Antibody recognition of a Clostridium response regulator

The site on this Clostridium response regulator poses a problem of mixed chemistry. Nonpolar side chains lie among arginines and aspartates, on a surface that includes both ends of the target chain. A binder, here an antibody Fv, must cover the former without stranding the latter away from water. All structures and effects on binding are computational predictions, not measurements.

Target: MNIFVSDTLQNLKNGLEKRGYSTYNNNNYDVIICDLKGDMLIDKYLKNNKRNTDILIIDSAGKTIEEIENILNIRINDCII

Starting design: VH: EVQLLESGPELVRLGASVKVSCKASGYTSPFYFMYWVKQSHGKSLEWIGYIFYHNASTSYNQKFKGKATLTVDKSSSTAFMHLNSLTSEDSAVYYCARSDVNFSADDKSDYWGQGTSVTVSS VL: DIVMTQAAPSVPVTPGESVSISCRSSKSLLNSRGHYKLYWFLQRPGQSPQLLIYRASNRYSGVPDRFSGSGSGTAFTLRISKVEAEDVGVYYCMQSLGGRLTFGGGTKLDVK

The predicted pose of the binder on its target:
Amino acid sequence: MNIFVSDTLQNLKNGLEKRGYSTYNNNNYDVIICDLKGDMLIDKYLKNNKRNTDILIIDSAGKTIEEIENILNIRINDCII
Amino acid sequence: EVQLLESGPELVRLGASVKVSCKASGYTSPFYFMYWVKQSHGKSLEWIGYIFYHNASTSYNQKFKGKATLTVDKSSSTAFMHLNSLTSEDSAVYYCARSDVNFSADDKSDYWGQGTSVTVSS
Amino acid sequence: DIVMTQAAPSVPVTPGESVSISCRSSKSLLNSRGHYKLYWFLQRPGQSPQLLIYRASNRYSGVPDRFSGSGSGTAFTLRISKVEAEDVGVYYCMQSLGGRLTFGGGTKLDVK
């Protein structure tokens, strides 16, 4: 599982890395986290990604890191077998 | 390729405890579920629970709550199942099995341990 | 809990013939993402289970194309065309809807 975090969200990126999530740049992300209204770059992030299906997009606006983790865990639990 | 090696056969007394280990060889992402399955002689497979290796979160079949405890040791790449208060109904083969988290619908992994025979004697 | 039923405990087959193994669930196995959370495993004598089919109809890597899965809702079928001697064992269906796993009782393939 690879997570892209927008460059404008460095504190969130650091927090996720401390919690053990991988944010390596391999252009094959399962999750894209950005401020959809603030950075307006989601189309660029999707275009740069190796695949355009089965991607979870999380709007960071108004969400704590714990709320973002809850969203991740819902999708992760759908991948149990 | 990932391989799962379980601990060897156990002969244990009524009322004792046993700890079955499941060691993964080969490195992969920590984002996987290790689940455990019981098979009594001549019977079907029965799910015990799973543990998410990354954060050690667990979910149990209600039937096994209080009987089984699942843990992981990341330093040794080993998952454990602890069974307490053993009775003759706990005599079975116990499998560990691994499924990696994959958001792509085209990818699937399936890895099973060789099984651990537990025999409870009076 | 979702009950998984394999009505036939055993199915006789002659090598080279085709066989179908049925599995039914007590409720629909369709999840919110449009996937049927239904799986088929083979357990050969003295071996661990091995995955054959995932999400009702997808062959797992390395599984021969003579194995196919079909079905929807609550009724599912594993088909084995041109059965070979190595196909002997017990076939289990399993569901994983909502992260809770339930196995069928198994169907033994009895090669004559």

Numbering is sequential along each chain. H: and L: mark the antibody's heavy and light chains, and unprefixed residues belong to the target. Each variant is made from the running best, initially the starting design, and its mutations are discarded unless they are said to be kept.

1. H:p.Tyr50Arg replaces a CDR-H2 ring that rests against Ile80. Given this mutation, the model would expect greatly diminished binding. No reliable pose emerges, probably because a flexible, charged side chain is a poor substitute for an aromatic face beside isoleucine.

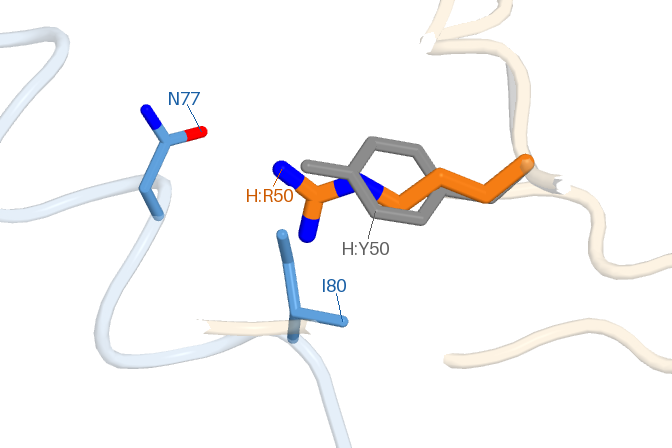
H:p.Tyr50Arg is overlaid on the earlier pose near Asn77 and Ile80, with the old side chain gray, the new one orange and target residues blue. Dashes in these pictures mark polar contacts in a single prediction; the description keeps to bonds found in a majority of the models.

2. L:p.Ser96Arg alters a small CDR-L3 residue in contact with Ile81, the last residue of the target chain. Here the mutation sharply lowers predicted binding. The complex cannot be placed with confidence, which suggests that arginine is too long or too charged for the space around Ile81.

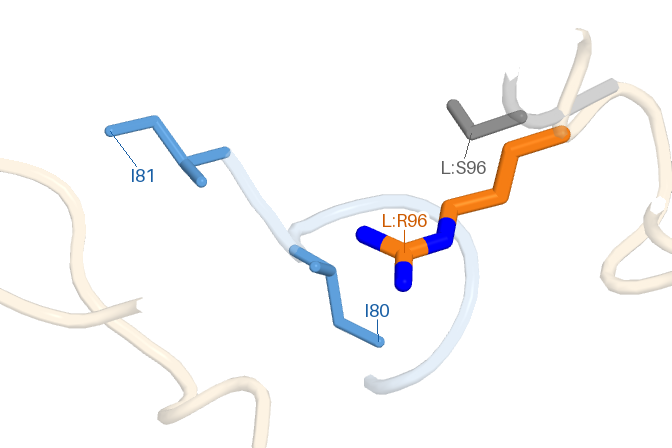
L:p.Ser96Arg is shown with Ile80 and Ile81.

3. L:p.Arg33Tyr changes a CDR-L1 arginine that forms a salt bridge with Asp54 and lies against Arg75, despite their like charges. Computed against the running best, the outcome is strongly negative for binding. No dependable arrangement is found. Losing the attraction to Asp54 may outweigh any relief from repulsion, or the rigid ring may simply fit badly.

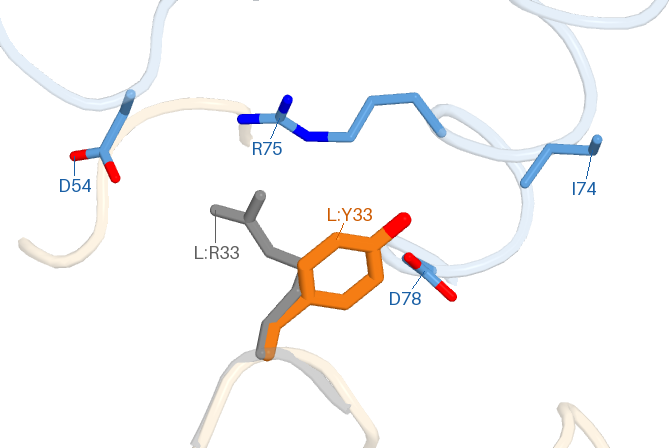
L:p.Arg33Tyr is overlaid on the earlier pose beside Asp54, Arg75 and Asp78.

4. H:p.Tyr35Asn exchanges a CDR-H1 tyrosine touching Ile81 for a short amide. The predicted change in binding is a large decrease, and the docking becomes uncertain. Asparagine may leave a gap beside Ile81 or give less support to the neighboring antibody loops.

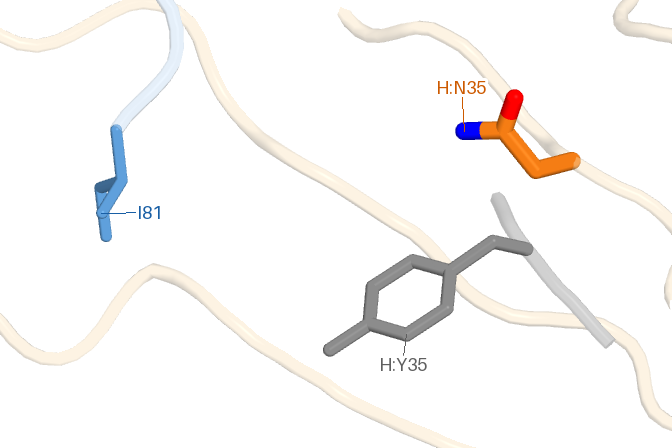
H:p.Tyr35Asn is shown with Ile81.

5. H:p.Phe103Trp enlarges a CDR-H3 ring surrounded by Met1, Asp30, Val31, Leu56, Arg75, Ile76 and Cys79. Given tryptophan here, the model would expect much weaker binding. It finds no convincing pose, as might happen if a pocket that accepts a phenyl ring cannot accommodate an indole.

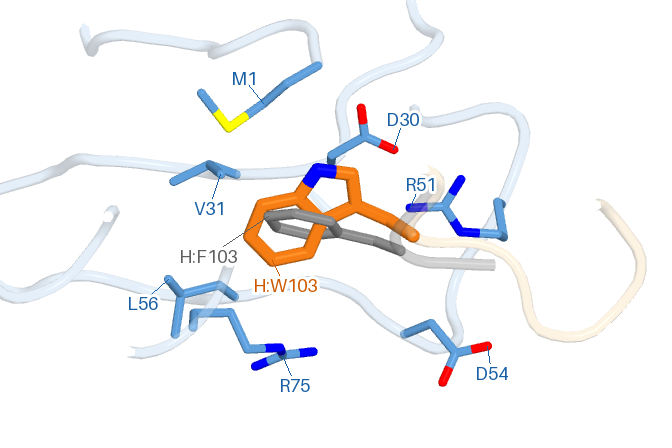
H:p.Phe103Trp is shown among Met1, Asp30, Val31, Leu56 and Arg75.

6. H:p.Tyr35Leu + H:p.Tyr50Pro + H:p.Phe103Leu + H:p.Ser104Tyr replaces the rings on Ile81, on Ile80 and in the pocket, along with a serine that grazes Arg51 and Asp54. Together these mutations greatly lower predicted binding and leave the pose unresolved. Losing aromatic surface is a plausible cause, as is backbone strain from proline, but the effects cannot be separated.

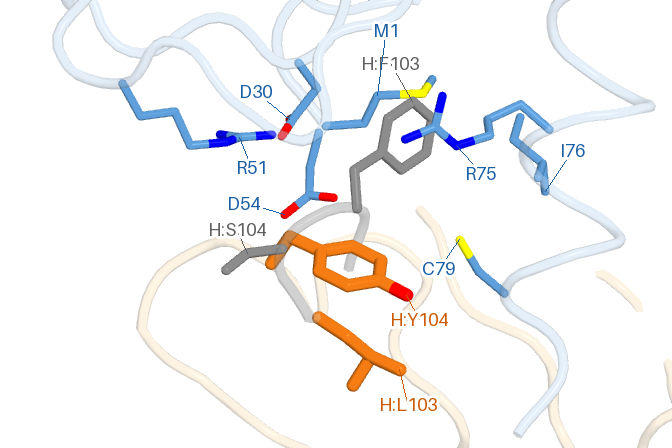
H:p.Phe103Leu + H:p.Ser104Tyr is overlaid on the earlier pose near Met1, Arg51, Asp54 and Arg75.

7. H:p.Asn102Arg lengthens a CDR-H3 residue that only brushes Cys79. Computed against the running best, the outcome is positive for binding, and the mutation is kept. Arginine makes the same marginal contact with Cys79, so the contacts do not explain the gain.

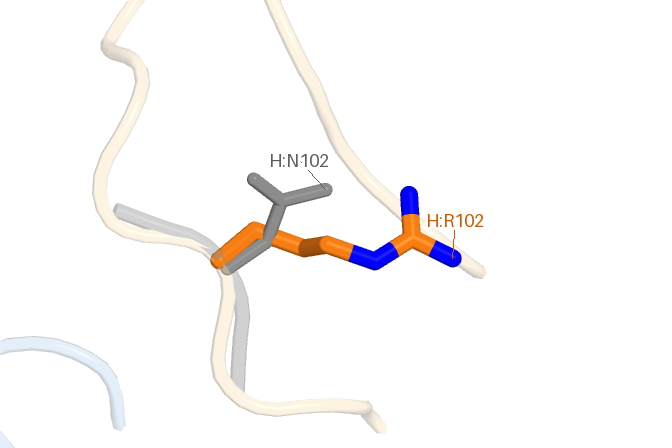
H:p.Asn102Arg is shown with no target residue near enough to draw.

8. H:p.Phe52Trp enlarges a CDR-H2 ring lying on the helical residue Ile76. The predicted change in binding is a steep fall. The antibody adopts a different pose, in which tryptophan hydrogen-bonds to Asp43 and leans on Leu46. With these neighboring antibody residues, the larger ring apparently favors another arrangement, whose new contacts do not compensate for the move.

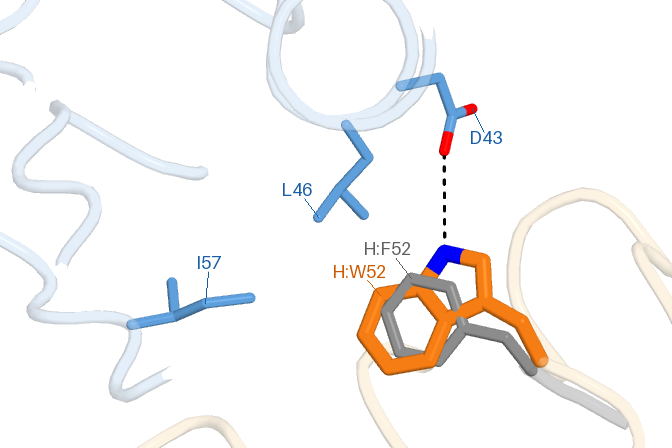
H:p.Phe52Trp is shown near Asp43, Leu46 and Ile57, with the old binder laid onto the new pose.

9. H:p.Phe103Tyr adds a hydroxyl to the pocket residue, which now contacts Met1, Asp30, Val31, Arg75 and Cys79 and hydrogen-bonds to Arg75 through its own backbone. Given this addition, the model would expect far poorer binding. No pose is trustworthy, perhaps because the hydroxyl lacks room or must shed water without finding a partner.

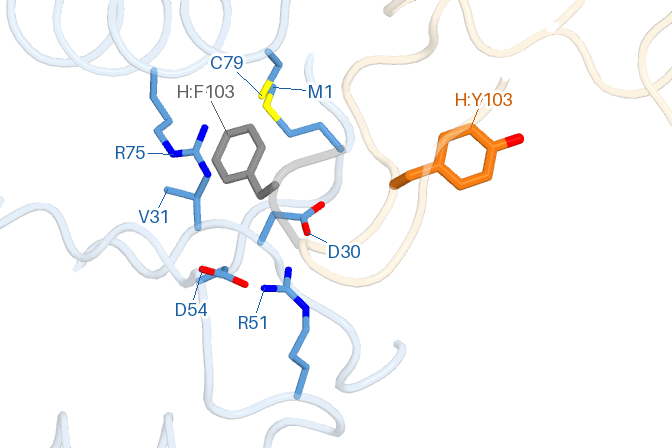
H:p.Phe103Tyr is overlaid on the earlier pose among Met1, Asp30, Val31, Arg75 and Cys79.

10. H:p.Phe31Asn replaces a CDR-H1 ring that covers Met1, Gly20 and Tyr21. Here the mutation lowers predicted binding severely, and no well-defined complex results. A small polar amide probably cannot reproduce the broad contact that phenylalanine offers methionine and tyrosine.

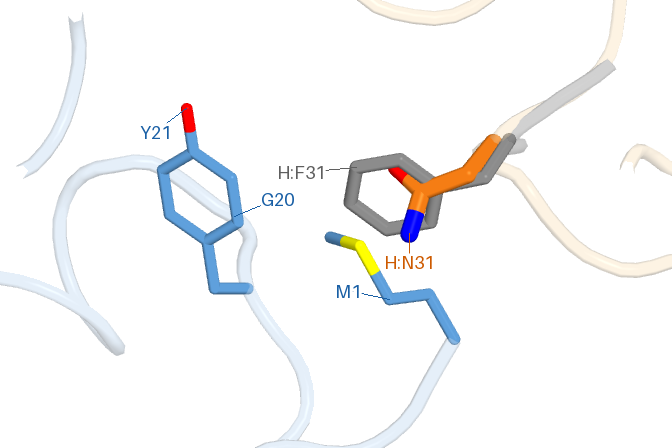
H:p.Phe31Asn is overlaid on the earlier pose beside Met1, Gly20 and Tyr21.

11. H:p.Tyr35His + H:p.Phe52Tyr + H:p.Ser104Thr + L:p.Asn31Gly alters heavy-chain residues touching Ile81, Ile76 and Arg51, respectively, and a light-chain residue with no consistent target contact. Computed against the running best, the outcome is heavily negative for binding. The pose is uncertain. More polar rings beside the isoleucines could contribute, as could a loosened CDR-L1, but no single mutation can be blamed.

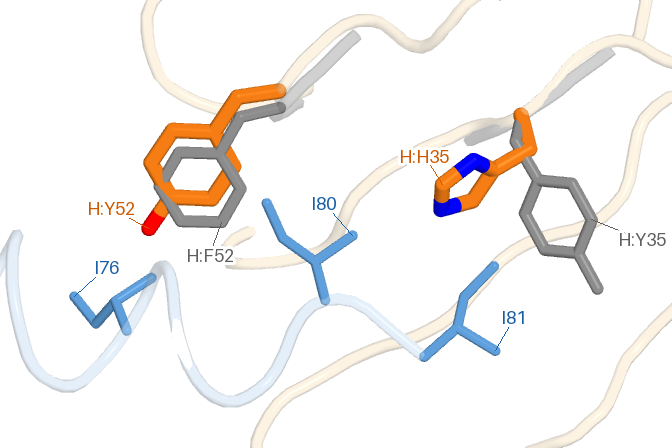
H:p.Tyr35His + H:p.Phe52Tyr is overlaid on the earlier pose near Ile76, Ile80 and Ile81.

12. H:p.His54Phe replaces a CDR-H2 histidine that hydrogen-bonds to the backbone of Arg19. The predicted change in binding is an increase, and the mutation joins H:p.Asn102Arg in the running best. Phenylalanine gives up that bond and settles against Gly20 and Tyr21. Extending the nonpolar cover beside H:Phe31 seems worth more than a hydrogen bond for which water can compete.

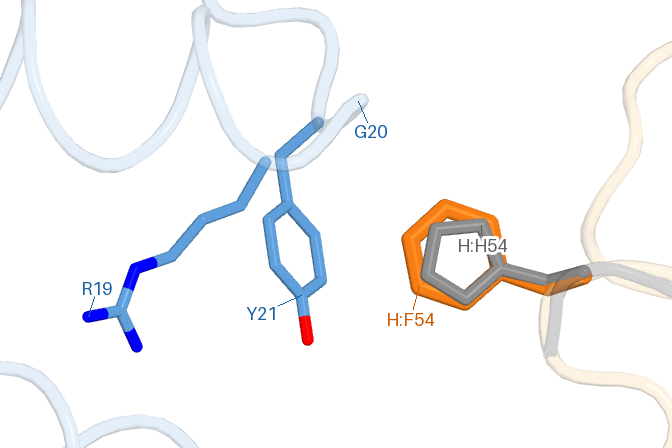
H:p.His54Phe is shown with Arg19, Gly20 and Tyr21.

13. H:p.Phe103Asn puts an amide in place of the ring held by Met1, Asp30, Val31, Leu56, Arg75 and Cys79, at a position whose backbone bonds to Arg75. Given this mutation, the model would expect drastically reduced binding. It reaches no secure pose, presumably because asparagine both underfills the pocket and brings polarity to its nonpolar lining.

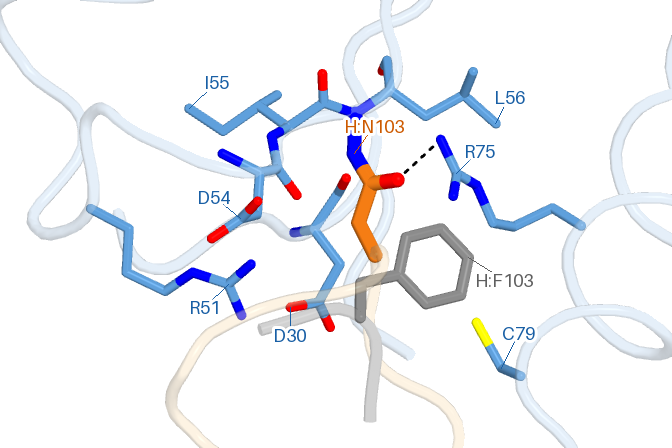
H:p.Phe103Asn is shown among Asp30, Asp54, Leu56, Arg75 and Cys79.

14. H:p.Ser99Asn enlarges a CDR-H3 serine that sits against Ile81. Here the mutation lowers predicted binding by a wide margin. In an altered pose, asparagine contacts Cys79 and Ile80 and hydrogen-bonds to the backbones of Ile80 and Ile81. Its extra bulk may unseat the target's tail, at a cost that the new bonds do not repay.

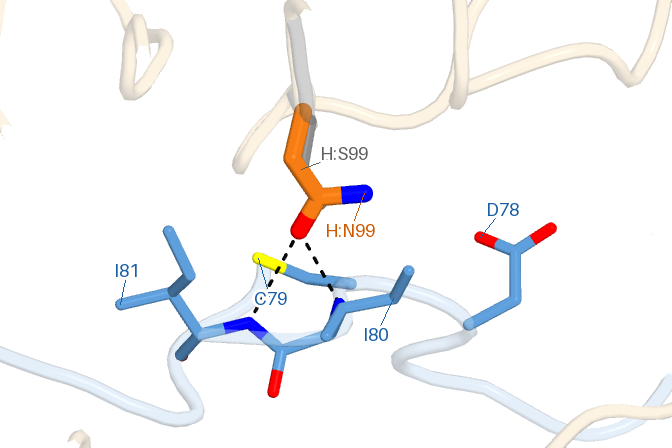
H:p.Ser99Asn is shown near Cys79, Ile80 and Ile81, with the old binder laid onto the new pose.

15. H:p.Phe52Trp + H:p.Ser104Asp + H:p.Asp106Asn + H:p.Lys108Leu changes the ring on Ile76, a serine skimming Arg51 and Asp54, an aspartate without a stable target contact, and a lysine against Ile81. Computed against the running best, the outcome is positive for binding, and all four mutations are kept. H:Trp52 stays on Ile76, H:Asp104 meets Arg51 while close to the like-charged Asp54, H:Asn106 has no steady partner, and H:Leu108 rests on Ile81. Elsewhere, H:Phe103 regains Ile76 but loses its backbone bond to Arg75, H:Val101 leaves Ile76, and Ile81 trades H:Tyr35 for H:Asp110. Leucine may suit Ile81 better than lysine, and aspartate may attract Arg51, although neither effect is isolated. The contrast with variant 8 suggests that tolerance of H:Trp52 depends on the surrounding sequence.

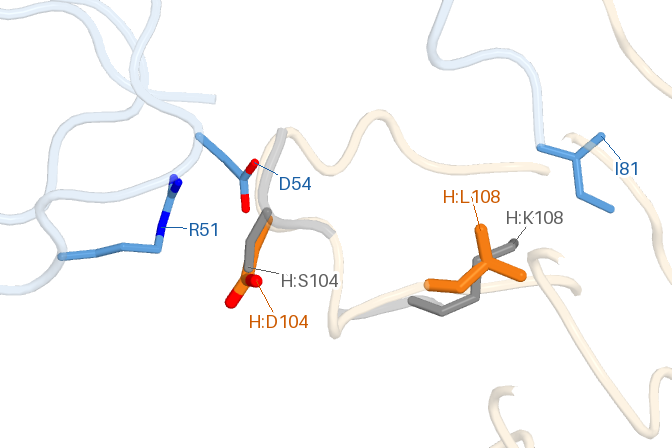
H:p.Ser104Asp + H:p.Lys108Leu is shown with Arg51, Asp54 and Ile81.

Variant 15 is the best design overall, with a confidently modelled interface and far better predicted binding than the start. It carries H:p.Phe52Trp + H:p.His54Phe + H:p.Asn102Arg + H:p.Ser104Asp + H:p.Asp106Asn + H:p.Lys108Leu.

Final design: VH: EVQLLESGPELVRLGASVKVSCKASGYTSPFYFMYWVKQSHGKSLEWIGYIWYFNASTSYNQKFKGKATLTVDKSSSTAFMHLNSLTSEDSAVYYCARSDVRFDANDLSDYWGQGTSVTVSS VL: DIVMTQAAPSVPVTPGESVSISCRSSKSLLNSRGHYKLYWFLQRPGQSPQLLIYRASNRYSGVPDRFSGSGSGTAFTLRISKVEAEDVGVYYCMQSLGGRLTFGGGTKLDVK

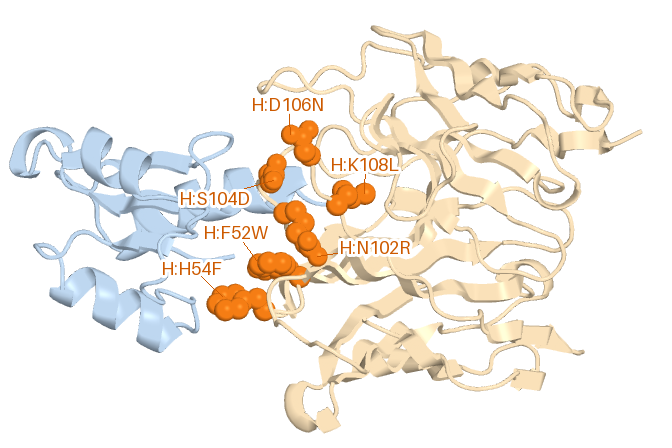
The final complex is shown with the target pale blue, the binder pale orange and side chains that differ from the start as orange spheres.

For this target, the predictions favor closely fitted aromatic contacts. H:Phe103 occupies the pocket bounded by Met1, Val31, Leu56 and the Arg75 helix, and larger, hydroxylated or small polar replacements all fare much worse. H:Phe31 and H:Phe54 cover the patch around Tyr21. H:Phe33, H:Tyr50 and a ring at H:52 cover Ile76 and Ile80, with tryptophan at H:52 succeeding only alongside other mutations.

Around Ile81, the predictions favor small residues at H:Ser99 and L:Ser96 and retention of H:Tyr35, although the last two make no clear contact in the final model. H:Leu108 and L:Met94 supply nonpolar surface, while L:Lys37 and L:Tyr39 hydrogen-bond to the tail's backbone. Arginine is preferred to asparagine at H:102 and to tyrosine at L:33, though the final interface shows a salt bridge for neither. The changes to avoid are those that crowd the tail, alter the pocket ring, or trade a contacting phenylalanine or tyrosine for a charged or small polar side chain.